# Side-chain preferences at an antibody interface with a single-stranded DNA binding protein

A loop tryptophan marks the site where an antibody Fv is modelled against the single-stranded DNA binding protein of Acrochaetiaceae. All structures and binding effects here are computed predictions, not laboratory measurements.

Target sequence: MNFCFLTAQIATWPEKYISKKGKLFTHFFIRVPNPKKGNPFFYIHASARQETALQLINWYARGDYILLEGHLRLNMSANRNYHLELNILRESPLVLEL

Starting antibody: VH: QVQLQESGPGLVKPSETLSLTCAVSGYSIGVGTRWGWIRQPPGKGLEWIGSISYHGNAKYNPSLKSRVTISVDTSKNQFSLKLSSVTAADTAVYYCAGLNVIFAAIDNWGQGTLVTVSS VL: QSVLTQPPSVSAAPGQKVTISCSGSSSDFGDLLVSWYQQLPGTAPKLLIYDNNKRASGIPDRFSGSKSGTSATLGITGLQTGDEADYYCGTDDSNFRYVFGGGTKLEIK

Here is the predicted structure of the unmutated complex.
């Protein structure tokens, strides 16, 4: 079963798309801490559809902390680099204690 | 190494459409980059025209929006600019460019091509 | 819609230091990521600094960037005659619209 829960920081503003069939979706990058020396973050390409996309576009910004649940996939780009993709099913704001 | 190469006519008549193509090599058009156009009139500064994602989501400079179309063709690894109803004010060097969305910066520039609008 | 203001020109002698400022007009300037570009005479611009203070690949450490409040700054130390160029700041916004500053001509005297 490919299902994950992830806490992350939004790294780029969620970009709005409307398909030819009128379906709303978004994609953007999120980042998580990288435990390896010299590379402080991993970047993950994230996407969402419909109501989840609308929430991400309207209520979240670059720099926000967020809790995500969805499907994680590893894709190979034509540039011979692997990147992680997250298909978001649900989002929740993450309020950090000061 | 990523290379961007502009192509298109260097001379355009007033009221016609300026049309340029940018060929991308050493990098496949895909996630993580927006592809766009910047112009520079002789002796003046840089003006962002617009950009497009590989999904086809275009954003334009509001001052040009009514006259500008940017398109992307991922199968040819190219993107294009059309600027309609040109005047002498559209005479400029036109650069194609790649914007890295994580850096929020234009990290790849074409060499530029001068387009002159003249009778 | 942001407006980025730069001084039209700055000058200094070889070996000295200069700073070039970039002031944002919008209240959200503090949340924006600023980049700096160098345009040598007759050439395309190239990226010097991104993410406010990070050097692009191959850029020597005598080029630096910083940002605070309503202003961003490009610093150049150890000035060389080859540094004579136009310098532009730039930033995006939440709608993926990009804007450049008006540019600053650096003269080496």
């Amino acid at each position: 079963m490919n299902f994950c829960f992830l806490t992350a920081q939004i790294a780029t503003w969620p970009e709005k798309y409307i398909s030819k069939k009128g379906k709303l979706f978004t994609h953007f990058f999120i980042r998580v801490p990288n435990p390896k020396k010299g590379n402080p973050f991993f970047y993950i390409h994230a996407s969402a559809r419909q109501e989840t996309a609308l929430q991400l576009i309207n209520w979240y910004a670059r720099g926000d902390y967020i809790l995500l649940e969805g499907h994680l996939r590893l894709n190979m780009s034509a540039n011979r680099n692997y990147h992680l993709e997250l298909n978001i099913l649900r989002e929740s704001p993450l309020v950090l204690e000061l | 190494q990523v290379q961007l190469q502009e192509s298109g006519p260097g001379l355009v008549k007033p009221s016609e459409t300026l049309s340029l193509t940018c060929a991308v090599s050493g990098y496949s058009i895909g996630v993580g980059t927006r592809w766009g156009w910047i112009r520079q009139p002789p002796g003046k500064g840089l003006e962002w025209i617009g950009s497009i994602s590989y999904h086809g989501n275009a954003k334009y400079n509001p001052s040009l929006k009514s006259r500008v179309t940017i398109s992307v063709d991922t199968s040819k690894n190219q993107f294009s600019l059309k600027l309609s109803s040109v005047t002498a004010a559209d005479t400029a060097v036109y650069y194609c460019a790649g914007l890295n969305v994580i850096f929020a910066a234009i990290d790849n520039w074409g060499q530029g091509t001068l387009v002159t609008v003249s009778s | 819609q942001s407006v980025l203001t730069q001084p039209p020109s700055v000058s200094a002698a070889p070996g000295q230091k200069v700073t070039i400022s970039c002031s944002g007009s919008s209240s959200d300037f503090g949340d924006l990521l600023v980049s700096w570009y160098q345009q040598l005479p007759g050439t395309a611009p190239k990226l010097l600094i991104y993410d406010n203070n990070k050097r692009a690949s191959g850029i020597p450490d005598r080029f630096s960037g910083s940002k605070s409040g309503t202003s961003a700054t490009l610093g150049i130390t150890g000035l060389q005659t080859g540094d004579e160029a136009d310098y532009y700041c730039g930033t995006d916004d939440s709608n993926f619209r990009y804007v450049f500053g008006g540019g600053t001509k650096l003269e080496i005297k």

Numbering is sequential along each chain. Antibody residues are labelled heavy or light, and unlabelled residues belong to the target.

Initially, light Ser94 and Phe96 lie against that tryptophan, Trp13. Heavy Arg34 forms a salt bridge with Glu15, as light Asp92 does with Arg62. Heavy Val31, Val101 and Ile102 gather around the target's Phe29, while heavy His55 meets Tyr17 and His27. Each round mutates the reference, the best design so far, and is compared with it.

## CDR-L3 at Trp13

Round 1 introduces light F96R, and predicted affinity is essentially unchanged. The phenylalanine touches both Trp13 and Glu15, whereas the arginine gives up Trp13 and forms a salt bridge with Glu15. That gain may be offset by losses, which include the bridge from light Asp92 to Arg62. The starting design remains the reference.

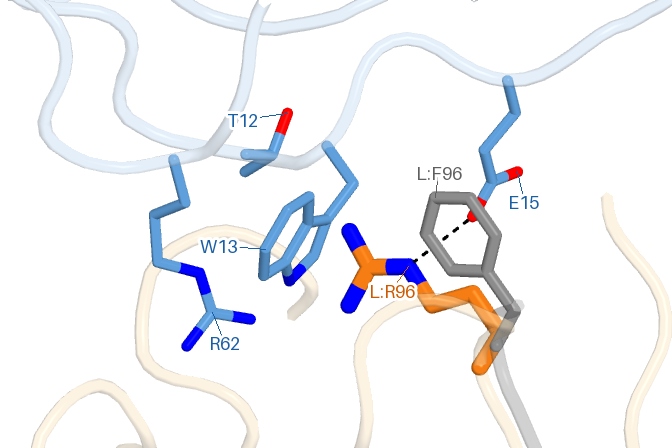
Light F96R is shown with the old side chain in gray, the new one in orange, and target Thr12, Trp13, Glu15 and Arg62 in blue. The close-ups each come from a single predicted structure, whose polar contacts are dashed; a bond that most other predictions lack is treated as absent in the text.

With light S94Y in round 2, predicted affinity decreases sharply. The small serine rests against Trp13, but the tyrosine variant cannot be placed reliably, so no new contacts explain the loss. The serine stays.

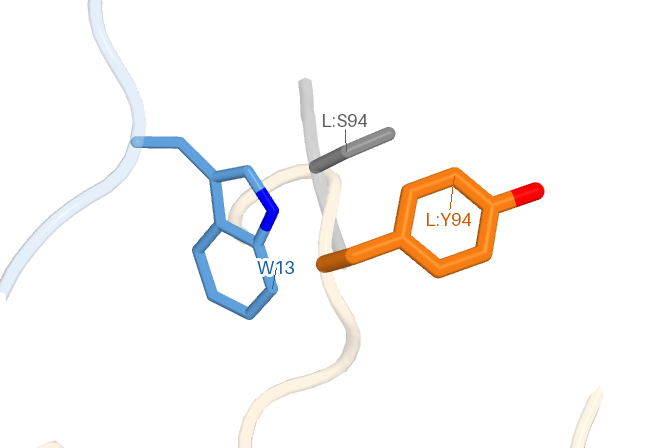
Light S94Y is shown beside target Trp13.

## The heavy loops on the aromatic strands

Round 3 makes heavy H55F, and predicted affinity increases. Both rings lie against Tyr17 and His27, suggesting that the less polar phenylalanine better suits the same aromatic patch. The variant becomes the reference, although heavy Val31 leaves Phe29 and heavy Ser28 loses a backbone hydrogen bond to Asn79.

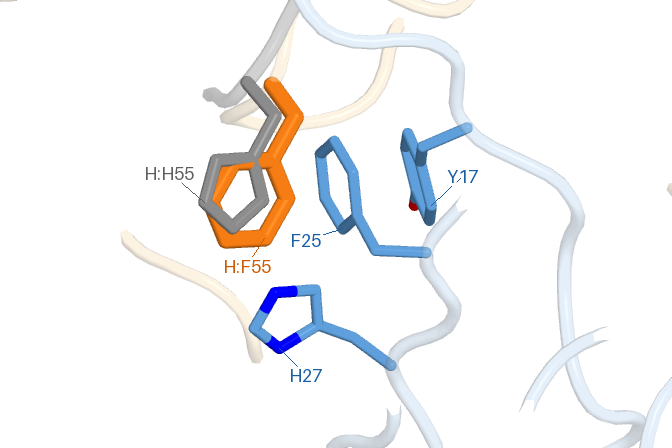
Heavy H55F is shown with target Tyr17, Phe25 and His27.

Round 4 combines heavy S28A, G32E and F103D with light D92Y, giving a large increase in predicted affinity. Heavy Glu32 lies along Phe29 and Tyr82, where glycine only grazes Phe29, and heavy Ala28 restores the backbone bond to Asn79. Light Tyr92 trades the Arg62 salt bridge for contact with Trp13, while light Asp51 takes over Arg62. Heavy position 103 has no lasting contact in either form. Fuller coverage of the target's aromatic rings plausibly helps, though no single mutation can be credited. All four carry forward.

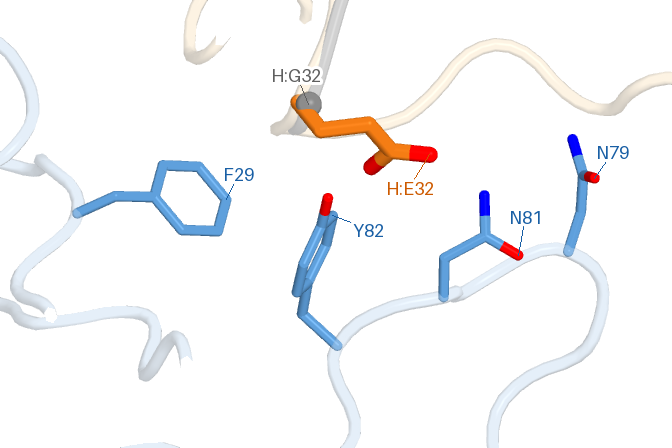
Heavy G32E is shown with target Phe29, Asn79, Asn81 and Tyr82.

In round 5, heavy V31I and E32L join light D31T and S94Y, and predicted affinity decreases greatly. Heavy Ile31 exchanges His45 for His83, and heavy Leu32 keeps Phe29 but loses Tyr82. Light Thr31 remains marginal, while light Tyr94 does settle against Trp13 here. The antibody shifts and heavy Phe55 leaves Tyr17, so the cost may be spread across the interface. The reference stands.

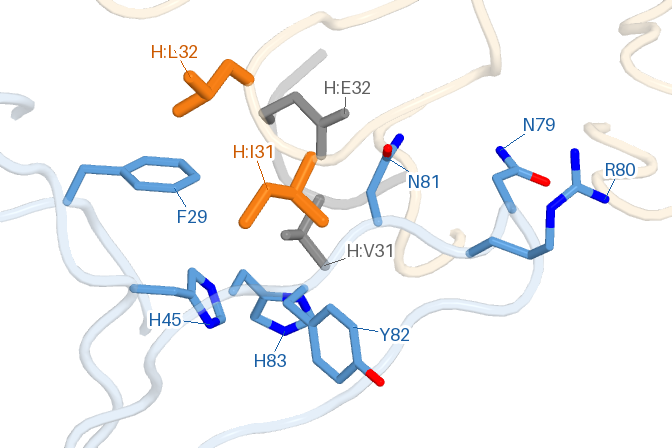
Heavy V31I and E32L are shown with target Phe29, His45, Tyr82 and His83.

Heavy E32F and I102F, in round 6, bring a steep decrease in predicted affinity. Heavy Phe32 meets Phe29 and Tyr43, while heavy Phe102 moves off Phe29 toward Ala11 and Thr12. Both lose Tyr82, and in the altered pose heavy Phe55 parts from Tyr17 and His27. The added rings may be too bulky to share this surface, and neither is kept.

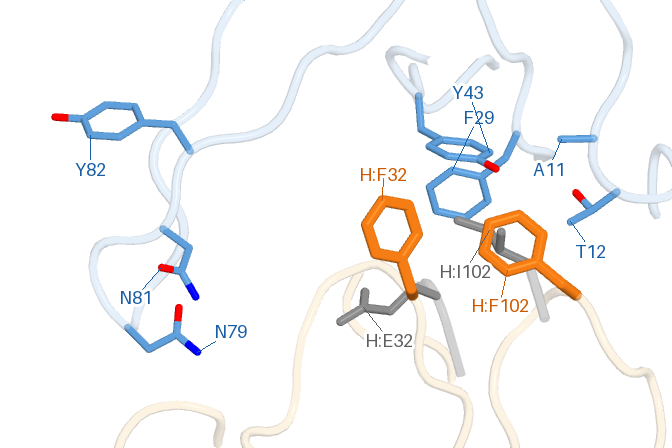
Heavy I102F and E32F are shown with target Ala11, Thr12, Phe29, Tyr43 and Tyr82.

## Around Glu15 and the interface rim

Round 7 pairs heavy S53F with light F96Y; predicted affinity decreases markedly. Heavy Ser53 only brushes Glu15, and its larger replacement finds no stable partner. Light Tyr96 retains Glu15 but loses Trp13. The antibody moves, breaking the hydrogen bond from heavy Asn57 to the Lys16 backbone and the bridge from light Asp51 to Arg62. Either mutation could be responsible, and both are dropped.

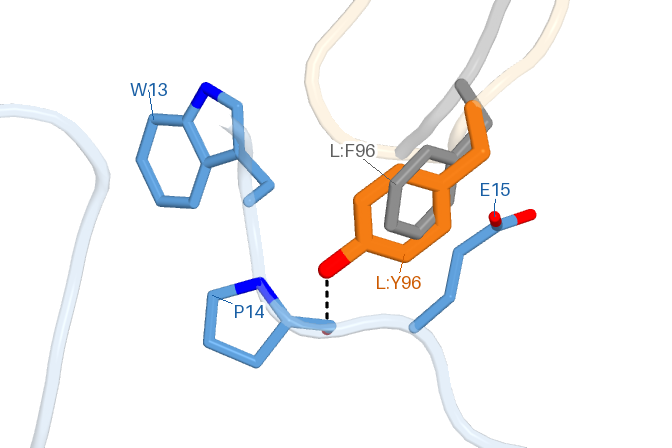
Light F96Y is shown with target Trp13, Pro14 and Glu15.

After heavy N57S and light D31K in round 8, predicted affinity increases. Heavy Asn57 bonds to the Lys16 backbone and touches Tyr17, whereas the shorter serine hydrogen-bonds to Glu15. Light position 31 merely skims Trp13 before and after. A hydroxyl suits a carboxylate partner, but the contacts do not establish which mutation helps. The pair enters the reference.

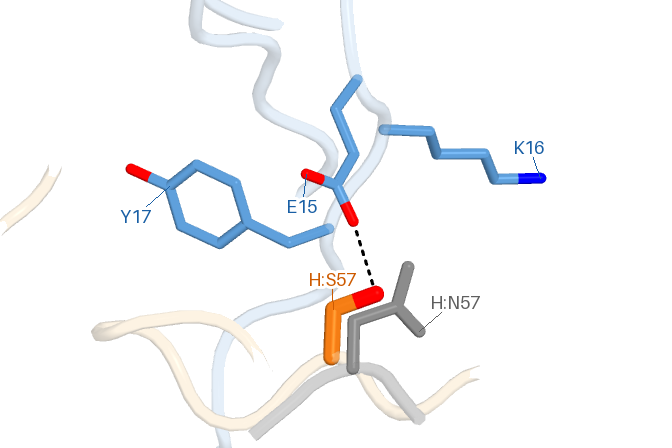
Heavy N57S is shown with target Glu15, Lys16 and Tyr17.

Round 9 applies heavy Y27N, G30S and S53I with light K31I, and predicted affinity decreases substantially. Shortening heavy Tyr27 removes its hydrogen bond to Asn81. The other mutated positions make faint contact at most, yet the pose changes and heavy Ser57 releases Glu15. As in round 7, bulk at heavy position 53 accompanies a shift, which hints at limited room. None is retained.

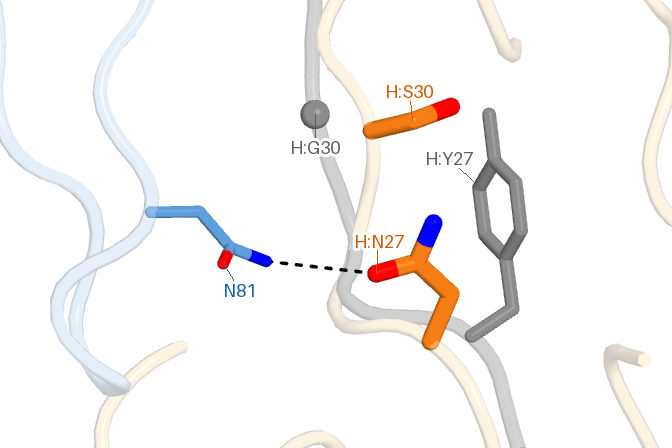
Heavy Y27N and G30S are shown near target Asn81, with the old binder laid onto the new pose.

Light D93E and F96D in round 10 produce a large decrease in predicted affinity. Light Glu93 loses an already faint contact with Trp13. Light Asp96 replaces the ring against Trp13 and Glu15 with a negative charge close to Glu15, and light Tyr92 also leaves Trp13. Repulsion and lost packing probably outweigh a new salt bridge from heavy Lys59 to Glu15. The reference is unchanged.

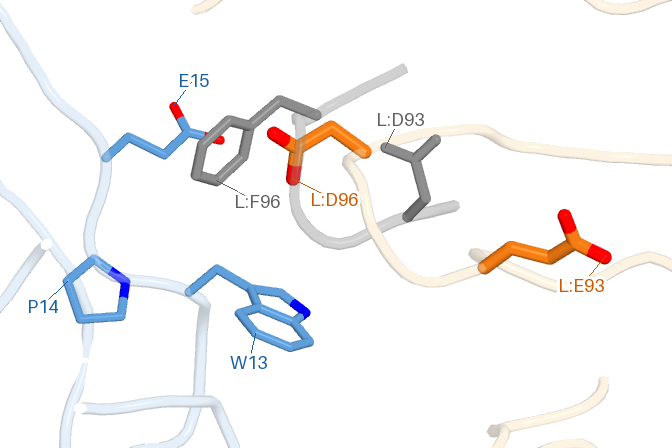
Light F96D and D93E are shown with target Trp13, Pro14 and Glu15.

## Phe29 and the loop from Ala78 to Tyr82

Round 11 tests heavy A28D and I102V, and predicted affinity decreases strongly. Heavy Ala28 rests on Arg80, whereas the aspartate hydrogen-bonds to Ser77, Asn79 and Asn81. The shorter heavy Val102 keeps Phe29 and Tyr43 but misses Tyr82, and heavy Val31 loses Phe29 and His45 as the antibody shifts. The new polar bonds apparently fail to compensate for lost packing, and the variant is set aside.

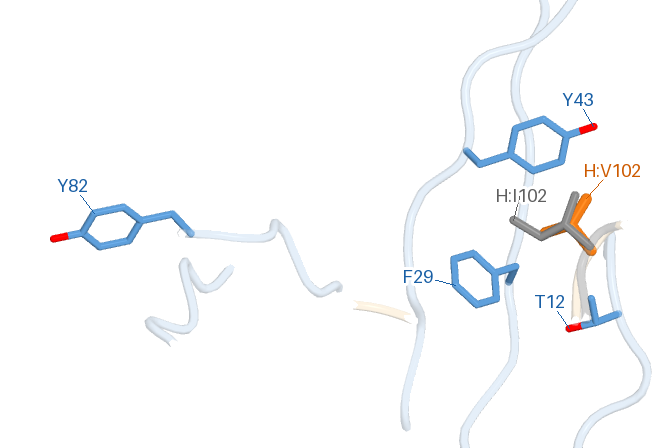
Heavy I102V is shown with target Thr12, Phe29, Tyr43 and Tyr82.

With heavy Y54T and V101F in round 12, predicted affinity decreases sharply. In the reference, heavy Tyr54 covers Ala78 and heavy Val101 sits against Thr12 and Phe29. The variant has no dependable modelled arrangement, leaving the cause unresolved, and it is discarded.

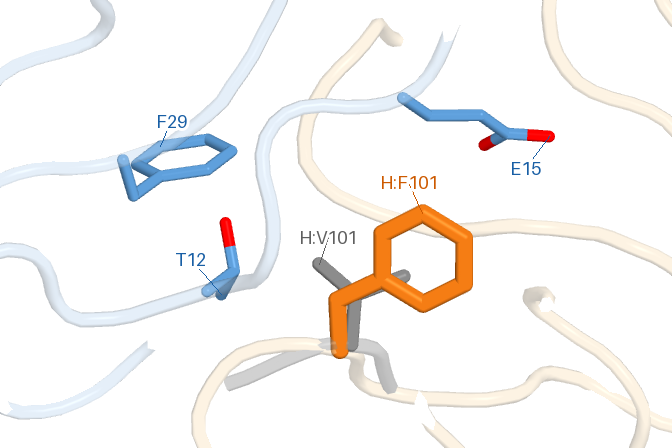
Heavy V101F is shown with target Thr12, Glu15 and Phe29.

Round 13 introduces heavy E32D and S57N, and predicted affinity stays about level. Heavy Asp32 preserves the packing against Phe29 and Tyr82 but lacks the glutamate's hydrogen bond to Asn81. Heavy Asn57 exchanges Glu15 for its earlier partners, the Lys16 backbone and Tyr17. Both positions seem to tolerate these related side chains, although opposing effects could cancel. The reference is kept.

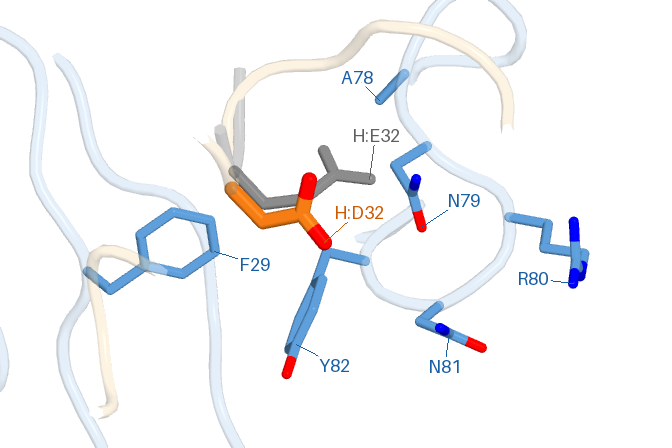
Heavy E32D is shown with target Phe29, Asn81 and Tyr82.

In round 14, heavy S53G, Y54L and F55L accompany light Y92F, and predicted affinity decreases. Heavy Leu55 still meets Tyr17 and His27, and light Phe92 still meets Trp13. However, heavy Leu54 loses Ala78, heavy Gly53 has no persistent contact, and heavy Ser57 no longer bonds to Glu15. A looser CDR-H2 fit is a plausible cause. These mutations are not adopted.

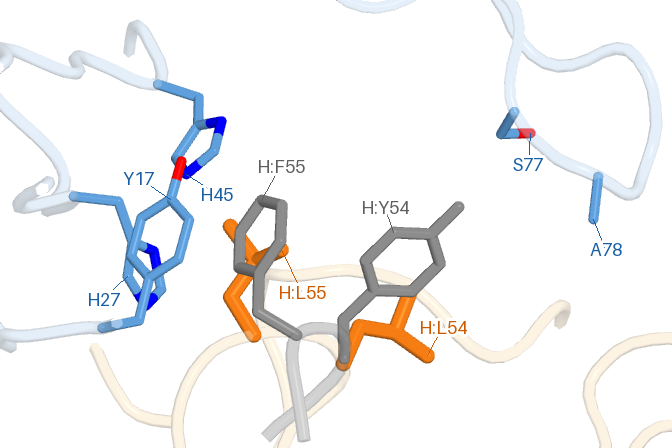
Heavy F55L and Y54L are shown with target Tyr17, His27, His45 and Ala78.

Heavy E32Y alone, in round 15, causes a large decrease in predicted affinity. The tyrosine keeps Phe29 and reaches His83, but forfeits the glutamate's Tyr82 contact and Asn81 hydrogen bond. Heavy Val101 also leaves Thr12, and light Tyr92 leaves Trp13. Touching Phe29 thus appears insufficient at this position, and the glutamate stays.

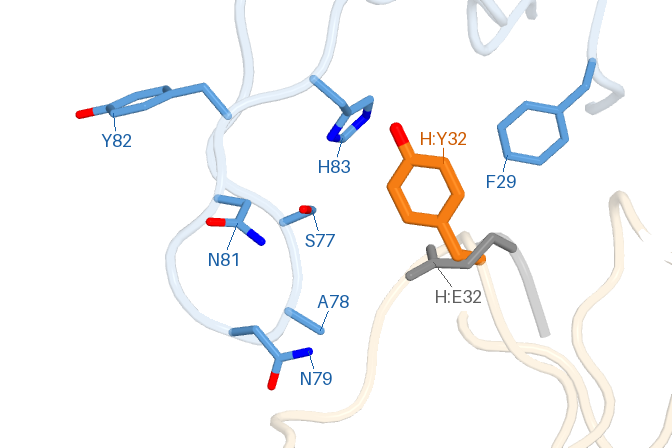
Heavy E32Y is shown with target Phe29, Asn81, Tyr82 and His83.

## The whole interface

The best design is the reference from round 8, carrying heavy S28A, G32E, H55F, N57S and F103D with light D31K and D92Y. Its predicted affinity is far above that of the start, and its interface is modelled with confidence.

Final antibody: VH: QVQLQESGPGLVKPSETLSLTCAVSGYAIGVETRWGWIRQPPGKGLEWIGSISYFGSAKYNPSLKSRVTISVDTSKNQFSLKLSSVTAADTAVYYCAGLNVIDAAIDNWGQGTLVTVSS VL: QSVLTQPPSVSAAPGQKVTISCSGSSSDFGKLLVSWYQQLPGTAPKLLIYDNNKRASGIPDRFSGSKSGTSATLGITGLQTGDEADYYCGTYDSNFRYVFGGGTKLEIK

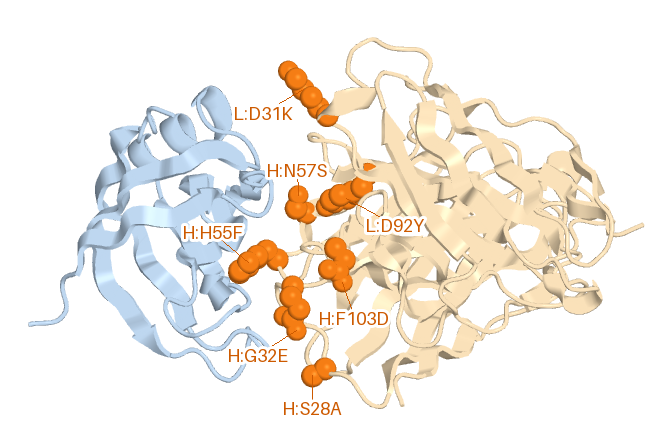
The final complex is shown with the target in pale blue, the binder in pale orange, and side chains that differ from the start as orange spheres.

The predictions favor aliphatic side chains around Phe29, supplied by heavy Val31, Val101 and Ile102, together with a glutamate or possibly an aspartate at heavy position 32 that also reaches Tyr82. Against Tyr17 and His27, they prefer phenylalanine to histidine at heavy position 55. Trp13 is best served by light Tyr92 and Phe96 with a small light Ser94. Glu15 pairs with heavy Arg34 and Ser57, although asparagine appears tolerable at the latter position. At the rim, heavy Tyr27 bonds to Asn81 and heavy Tyr54 covers Ala78.

The clearest substitutions to avoid are tyrosines at heavy position 32 and light position 94, each tested alone. Combined mutations also argue, less directly, against an acid at light position 96, bulk at heavy position 53, and rings at heavy positions 101 and 102. Overall, the predictions favor preserving contact with Trp13, Tyr17, Phe29 and Tyr82 together over gaining new bonds that displace the antibody.